# Side-chain changes in a minibinder against a cupin type-2 domain-containing protein

Target, a cupin type-2 domain-containing protein from the Terrabacteria group: MVLSEPMFRMMDRRAHMNNPSAFPLGEPNDGFAQYFDGQSWLAPVLDAPEVSIHNVTFEPGCRNHWHIHHHAAQILIAVGGRGYYQLEGEEPKELEPGQAVRIPPDVKHWHGAAPREAFSHLAFMIADGTGDVTNEWLEPVDPDAYETLR

Starting minibinder, 67 residues: SDFPTVYENFEEFARALFGDDPEVLRRLREAYDYYAERAPKDSESARNLYLFTKLLEFIRRVVEERK

A model of the two together, with the target as the first chain:
Amino acid sequence: MVLSEPMFRMMDRRAHMNNPSAFPLGEPNDGFAQYFDGQSWLAPVLDAPEVSIHNVTFEPGCRNHWHIHHHAAQILIAVGGRGYYQLEGEEPKELEPGQAVRIPPDVKHWHGAAPREAFSHLAFMIADGTGDVTNEWLEPVDPDAYETLR
Amino acid sequence: SDFPTVYENFEEFARALFGDDPEVLRRLREAYDYYAERAPKDSESARNLYLFTKLLEFIRRVVEERK
Repeated sequence: MVLSEPMFRMMDRRAHMNNPSAFPLGEPNDGFAQYFDGQSWLAPVLDAPEVSIHNVTFEPGCRNHWHIHHHAAQILIAVGGRGYYQLEGEEPKELEPGQAVRIPPDVKHWHGAAPREAFSHLAFMIADGTGDVTNEWLEPVDPDAYETLR
Repeated sequence: SDFPTVYENFEEFARALFGDDPEVLRRLREAYDYYAERAPKDSESARNLYLFTKLLEFIRRVVEERK
């Protein structure tokens, strides 16, 4: 079967990335790609005004930029591979499947895969009722600091 | 560490989605108790992944019931 370049690129990205979890891989995260270093995928699981749930999968080395969620808490539940999260002013912390973290509103943070291993987590965004939920995207994670992670 | 338990995560989700509806919260506790007893015991990771999956299915079912 001969595929066009757009179809081939879509199939190639899925065919070349083993899904590290039992949750759906979803589609390439083109909508937020400018806020990630590396390739990620996004699968919607539940979308309601008060709570949204997505499964996010990161290729090895992929991570989002530093960012802040306003008017919502975020819960990350690791479901595959191995990754990290970091709150501003703290050391990065590892996430393995079965571990979870709650990130309060207004806390600057990032999360993503380990440098050499894919990672997948559920992301729960829980509106806290104080205003419209927004994301404030900030600087990329320092690549030299990131590459010191295992 | 302040890692929330599986039950605590899903209680927060249920309260956000359905309010403090005592019937939903009772059903959530019952679902948790049922699946926790049956969860794989060979690792914490396997147990937690099983529970996350089953409780997420519960939440989605309640959402569908209310459509």

The site is a largely hydrophobic strand surface that includes target V45, L46, V51, I75, I77, V79, F124 and I126, together with the stretch from P97 to R102. The binder meets it with its N-terminal loop and helices 1 and 3. All structures and outcomes here are computed rather than measured. Each candidate is built on and compared with the running best, initially the starting design.

(1) L56->K replaces a helix 3 leucine that rests against target V45. Predicted affinity is far lower, and the change is dropped. The model finds no reliable binding position, plausibly because a charged amine is costly to bury against valine.

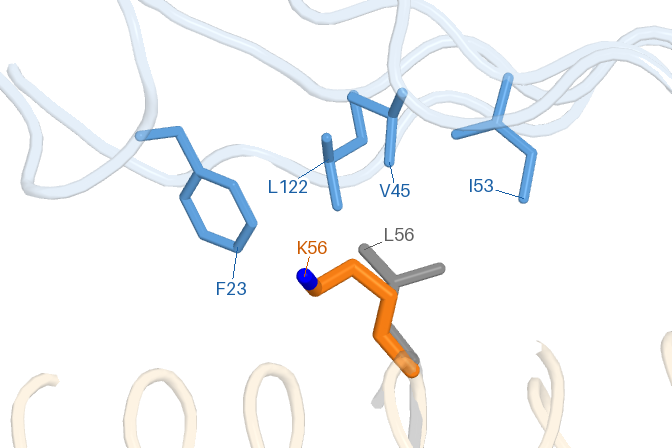
L56->K with target F23, V45, I53 and L122, showing the old side chain in gray, the new one in orange and target residues in blue. Each close-up shows one of several predicted models, with close polar atoms joined by dashes; the text counts only contacts that most of the models share.

(2) E12->P + L49->V alters two helices. Binder E12, in helix 1, forms a salt bridge with target R102 and touches I126; binder L49, in helix 3, contacts target V79 and P97. The modelled interface deteriorates sharply, leaving no dependable placement. Proline removes the charge and may distort the helix, while valine has a shorter reach, but their effects cannot be separated.

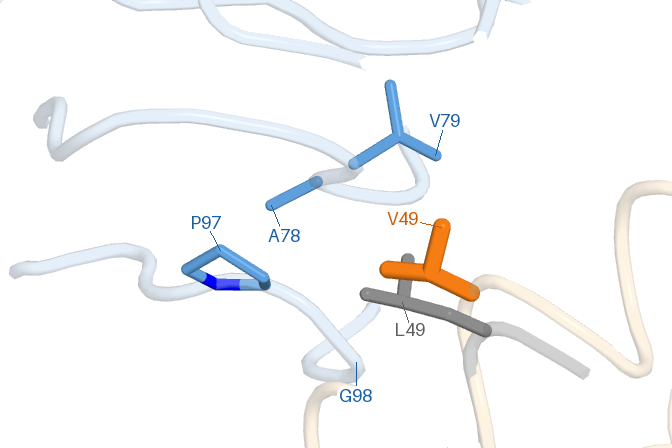
L49->V with target A78, V79, P97 and G98.

(3) F52->M puts a flexible chain in place of a helix 3 ring lying against target I77 and G98. The candidate is less likely to bind, by the model. Its position on the target is uncertain, so no contacts explain the loss.

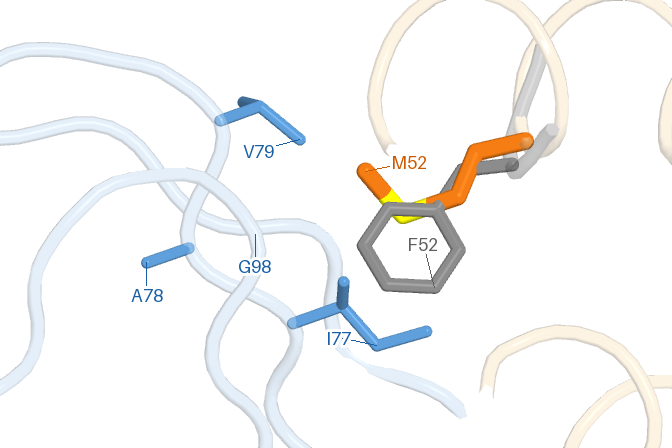
F52->M near target I77, A78, V79 and G98.

(4) P4->M changes a residue of the N-terminal loop that only grazes target R102. The modelled interaction gets much stronger, and this candidate becomes the running best. Binder M4 lies against target I75, A100 and R102 and forms a backbone-to-backbone hydrogen bond with A100. Binder D2 gains a salt bridge with target K93, although binder F3 and V63 lose contact with target A100 and L46, respectively. Methionine probably helps by supplying both hydrophobic reach and the backbone NH that proline lacks.

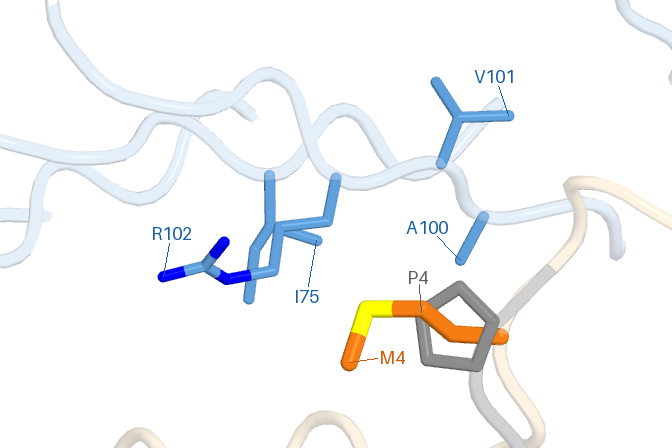
P4->M beside target I75, A100, V101 and R102.

(5) N9->F places an aromatic ring in helix 1, where asparagine touches target I75. Predicted affinity is about the same, so N9 stays. The ring reaches target I75, I77 and F124, but binder F10 loses target F124 and binder F13 loses target I126. The gains and losses appear to cancel.

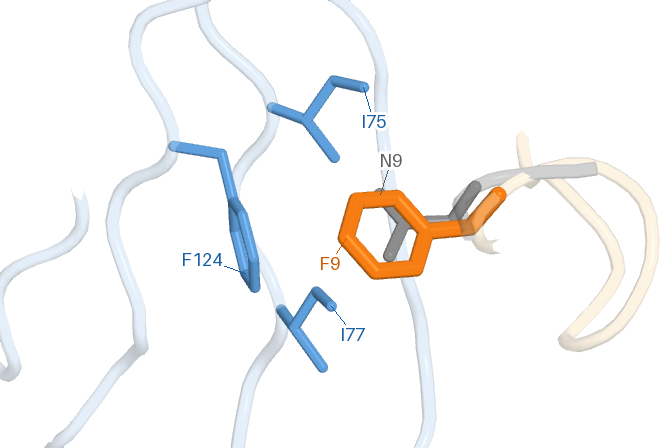
N9->F with target I75, I77 and F124.

(6) L17->F + L49->K changes a helix 1 leucine touching target V51 and the helix 3 leucine against target V79, P97 and G98. By the model, this candidate is far less likely to bind, and no trustworthy complex emerges. Lysine on a nonpolar patch is a plausible cause, though the bulkier ring at position 17 could also contribute.

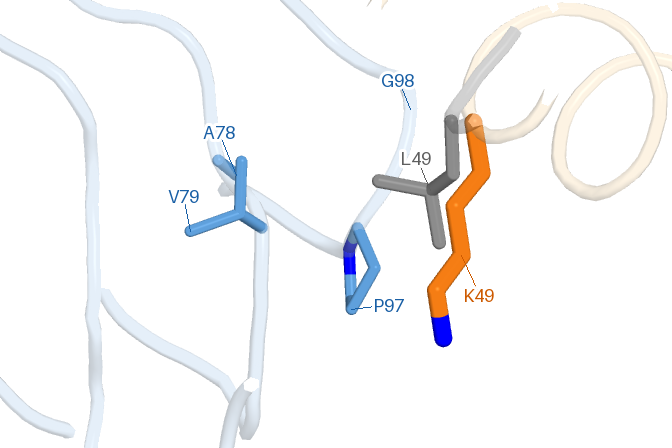
L49->K near target A78, V79, P97 and G98.

(7) F13->V shrinks a helix 1 residue that spans target V51, I53, F124 and I126. The modelled interface improves greatly, and V13 joins M4 in the running best. Valine retains only target F124, while binder F52 now reaches target A100 and binder V63 regains target L46. The large ring may have kept helix 3 from settling, so a residue with many contacts is not necessarily the best fit.

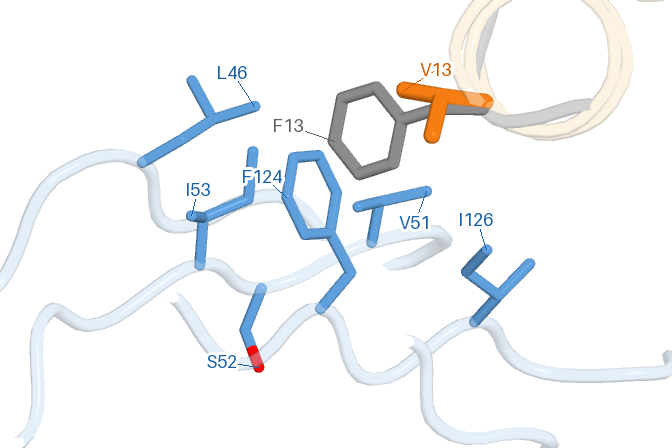
F13->V among target L46, V51, S52, I53, F124 and I126.

(8) N9->W exchanges the asparagine on target I75 for the largest aromatic side chain. The modelled interaction gets weaker. Tryptophan touches target A100 instead, while binder F3 loses target Q99 and V101 and binder M4 loses target I75. The indole seems to crowd the binder's own N-terminal loop.

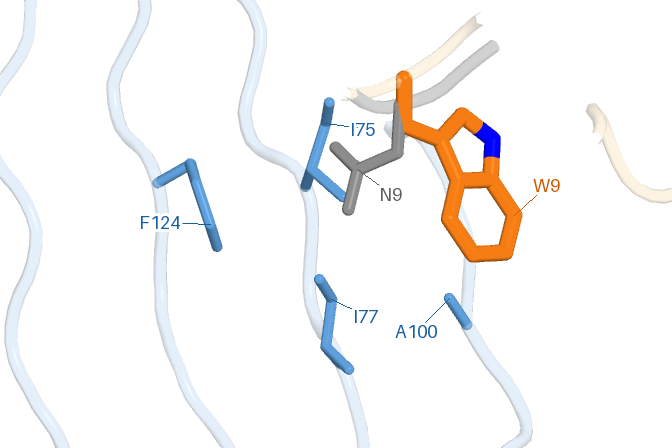
N9->W with target I75, I77, A100 and F124.

(9) F52->Y adds a hydroxyl to the ring that now contacts target I77, G98 and A100. Predicted affinity holds roughly steady, and the running best is kept. Tyrosine retains only I77, and binder M4 loses target V101, suggesting that the lost contacts matter little in this design.

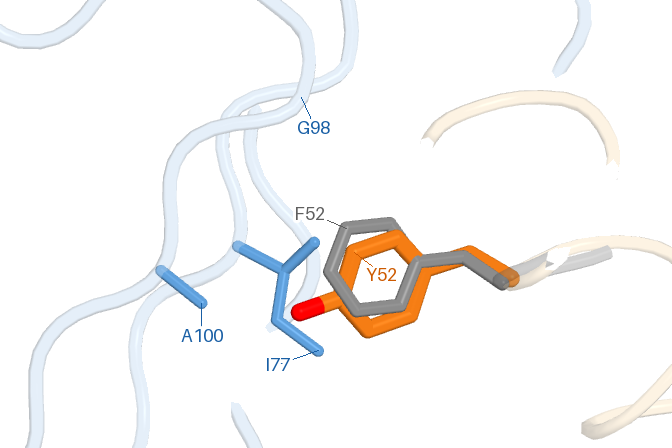
F52->Y beside target I77, G98 and A100.

(10) R60->F removes a helix 3 arginine that hydrogen-bonds to the backbone of target V45. Predicted affinity is lower. The ring sits against target V45 and L46, and binder L56 loses its contact with V45. The new packing apparently fails to repay the loss of that contact and the hydrogen bond.

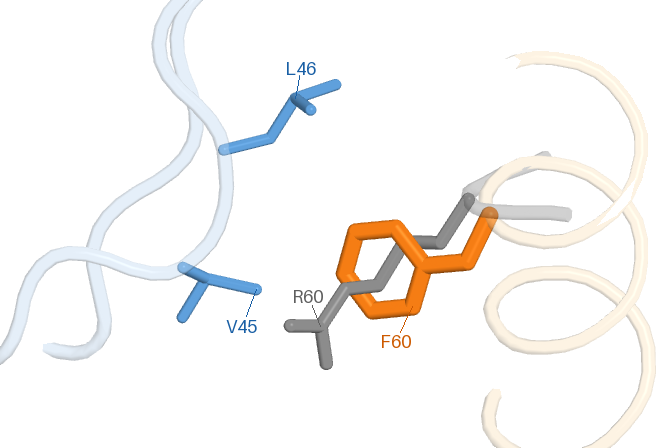
R60->F with target V45 and L46.

(11) N9->R brings a long, charged side chain to the helix 1 position touching target I75. The modelled interface deteriorates. Arginine contacts target I75, A100 and V101 and hydrogen-bonds to the A100 backbone, and binder F10 gains target I77. However, binder M4 loses both its own bond to A100 and its contact with I75, and binder F3 loses V101. Arginine probably competes with the loop for the same strand.

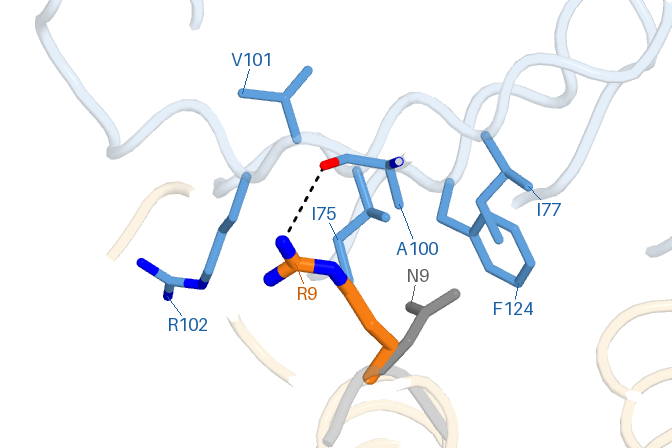
N9->R among target I75, I77, A100, V101, R102 and F124.

(12) A16->Y enlarges a helix 1 alanine that lightly brushes target E50, V51 and I126. The modelled interaction gets much weaker, and the binder cannot be placed with confidence. A gap that accepts a methyl group is likely too tight for a phenol ring.

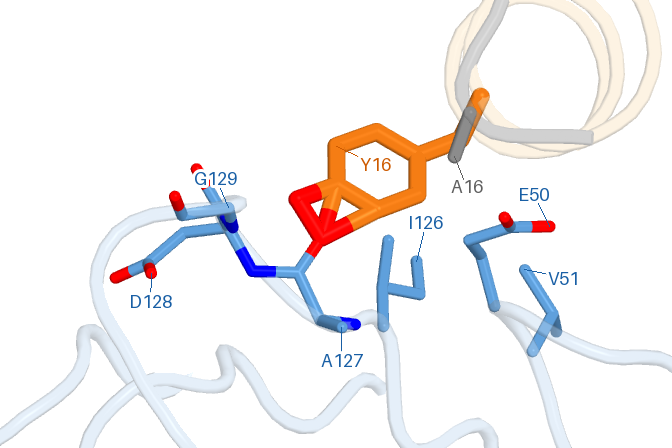
A16->Y with target E50, V51, I126, A127, D128 and G129.

(13) L49->F + R60->V changes two helix 3 residues: the leucine against target V79, P97 and G98, and the arginine bonded to the target V45 backbone. Predicted affinity is far lower. The binder shifts, neither new residue keeps a consistent contact, and binder F3 loses target V101. Crowding at position 49, the missing hydrogen bond, or both may be responsible.

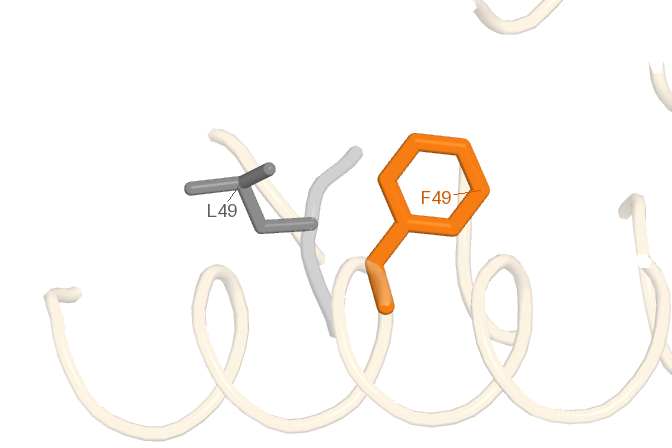
L49->F with the old binder overlaid on the new pose and no target residue near enough to draw.

(14) V13->M + L56->Y enlarges the helix 1 residue on target F124 and the helix 3 residue on target V45. The model makes this candidate much less likely to bind and gives it no reliable position. Extra bulk may hold the helices off the strands, though neither change is tested alone.

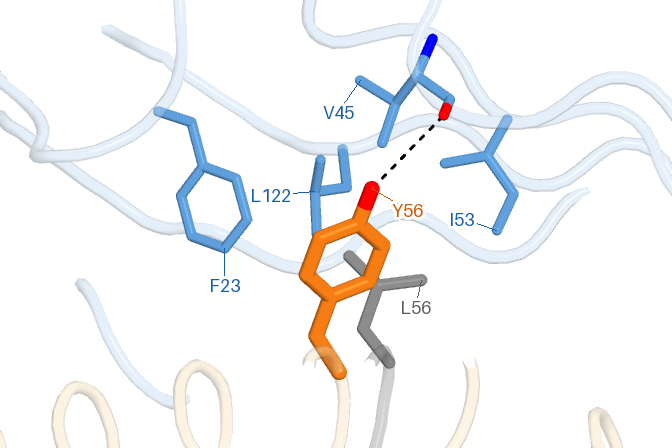
L56->Y near target F23, V45, I53 and L122.

(15) F52->N swaps the ring on target I77, G98 and A100 for a small polar amide. The modelled interaction is essentially unchanged, so F52 stays. Asparagine touches only I77, and binder M4 loses side-chain packing with target A100 and V101. An aromatic ring appears dispensable here in the running best.

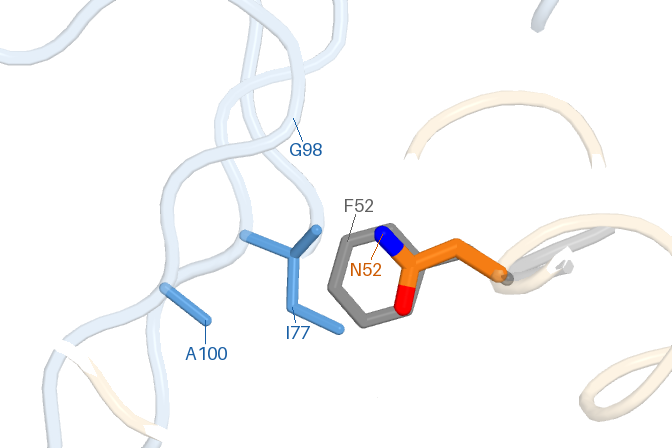
F52->N with target I77, G98 and A100.

(16) N9->V + F52->D makes the residue on target I75 nonpolar and the residue on target I77, G98 and A100 small and acidic. Predicted affinity is higher, and both changes enter the running best. Binder V9 keeps I75, D52 keeps I77, and F10 gains a contact with I77. Valine may suit the hydrophobic surface without disturbing the loop, and aspartate may leave room for F10, but neither can be credited alone.

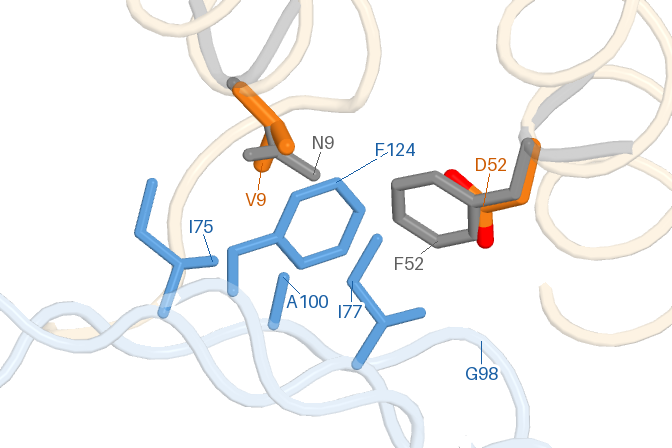
N9->V + F52->D with target I75, I77, G98, A100 and F124.

Candidate 16 is the best design overall. It carries P4->M + N9->V + F13->V + F52->D, and its modelled interface is confident and far better than that of the start.

Final sequence: SDFMTVYEVFEEVARALFGDDPEVLRRLREAYDYYAERAPKDSESARNLYLDTKLLEFIRRVVEERK

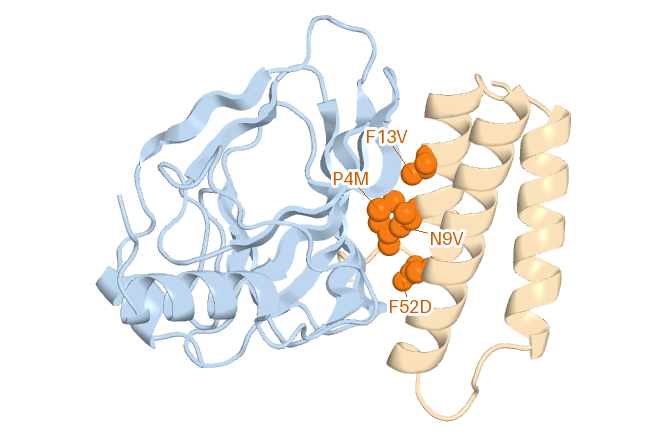
The final complex, with the target in pale blue, the binder in pale orange and side chains that differ from the start as orange spheres.

For this target, the predictions favor a binder loop that lies along the strand containing target A100. Binder M4 supplies hydrophobic packing and a backbone hydrogen bond there, beside the F3 ring and the salt bridge from D2 to target K93. In helix 1 they favor compact side chains: valine at 13, alanine at 16 and, together with D52, valine at 9. Binder F10 and L17 add nonpolar contacts, while E12 pairs with target R102.

In helix 3, the favored design keeps leucines at 49 and 56, with binder S45, N48 and R60 hydrogen-bonding to the target backbone at P97, G98 and V45. Position 52 accepts aromatic or small polar residues once M4 and V13 are present, although methionine fares worse in the starting design. The predictions disfavor tryptophan or arginine at 9, large rings at 13 and 16, lysine at 56 and phenylalanine at 60. Replacing L49 also looks risky, though that evidence comes only from paired changes.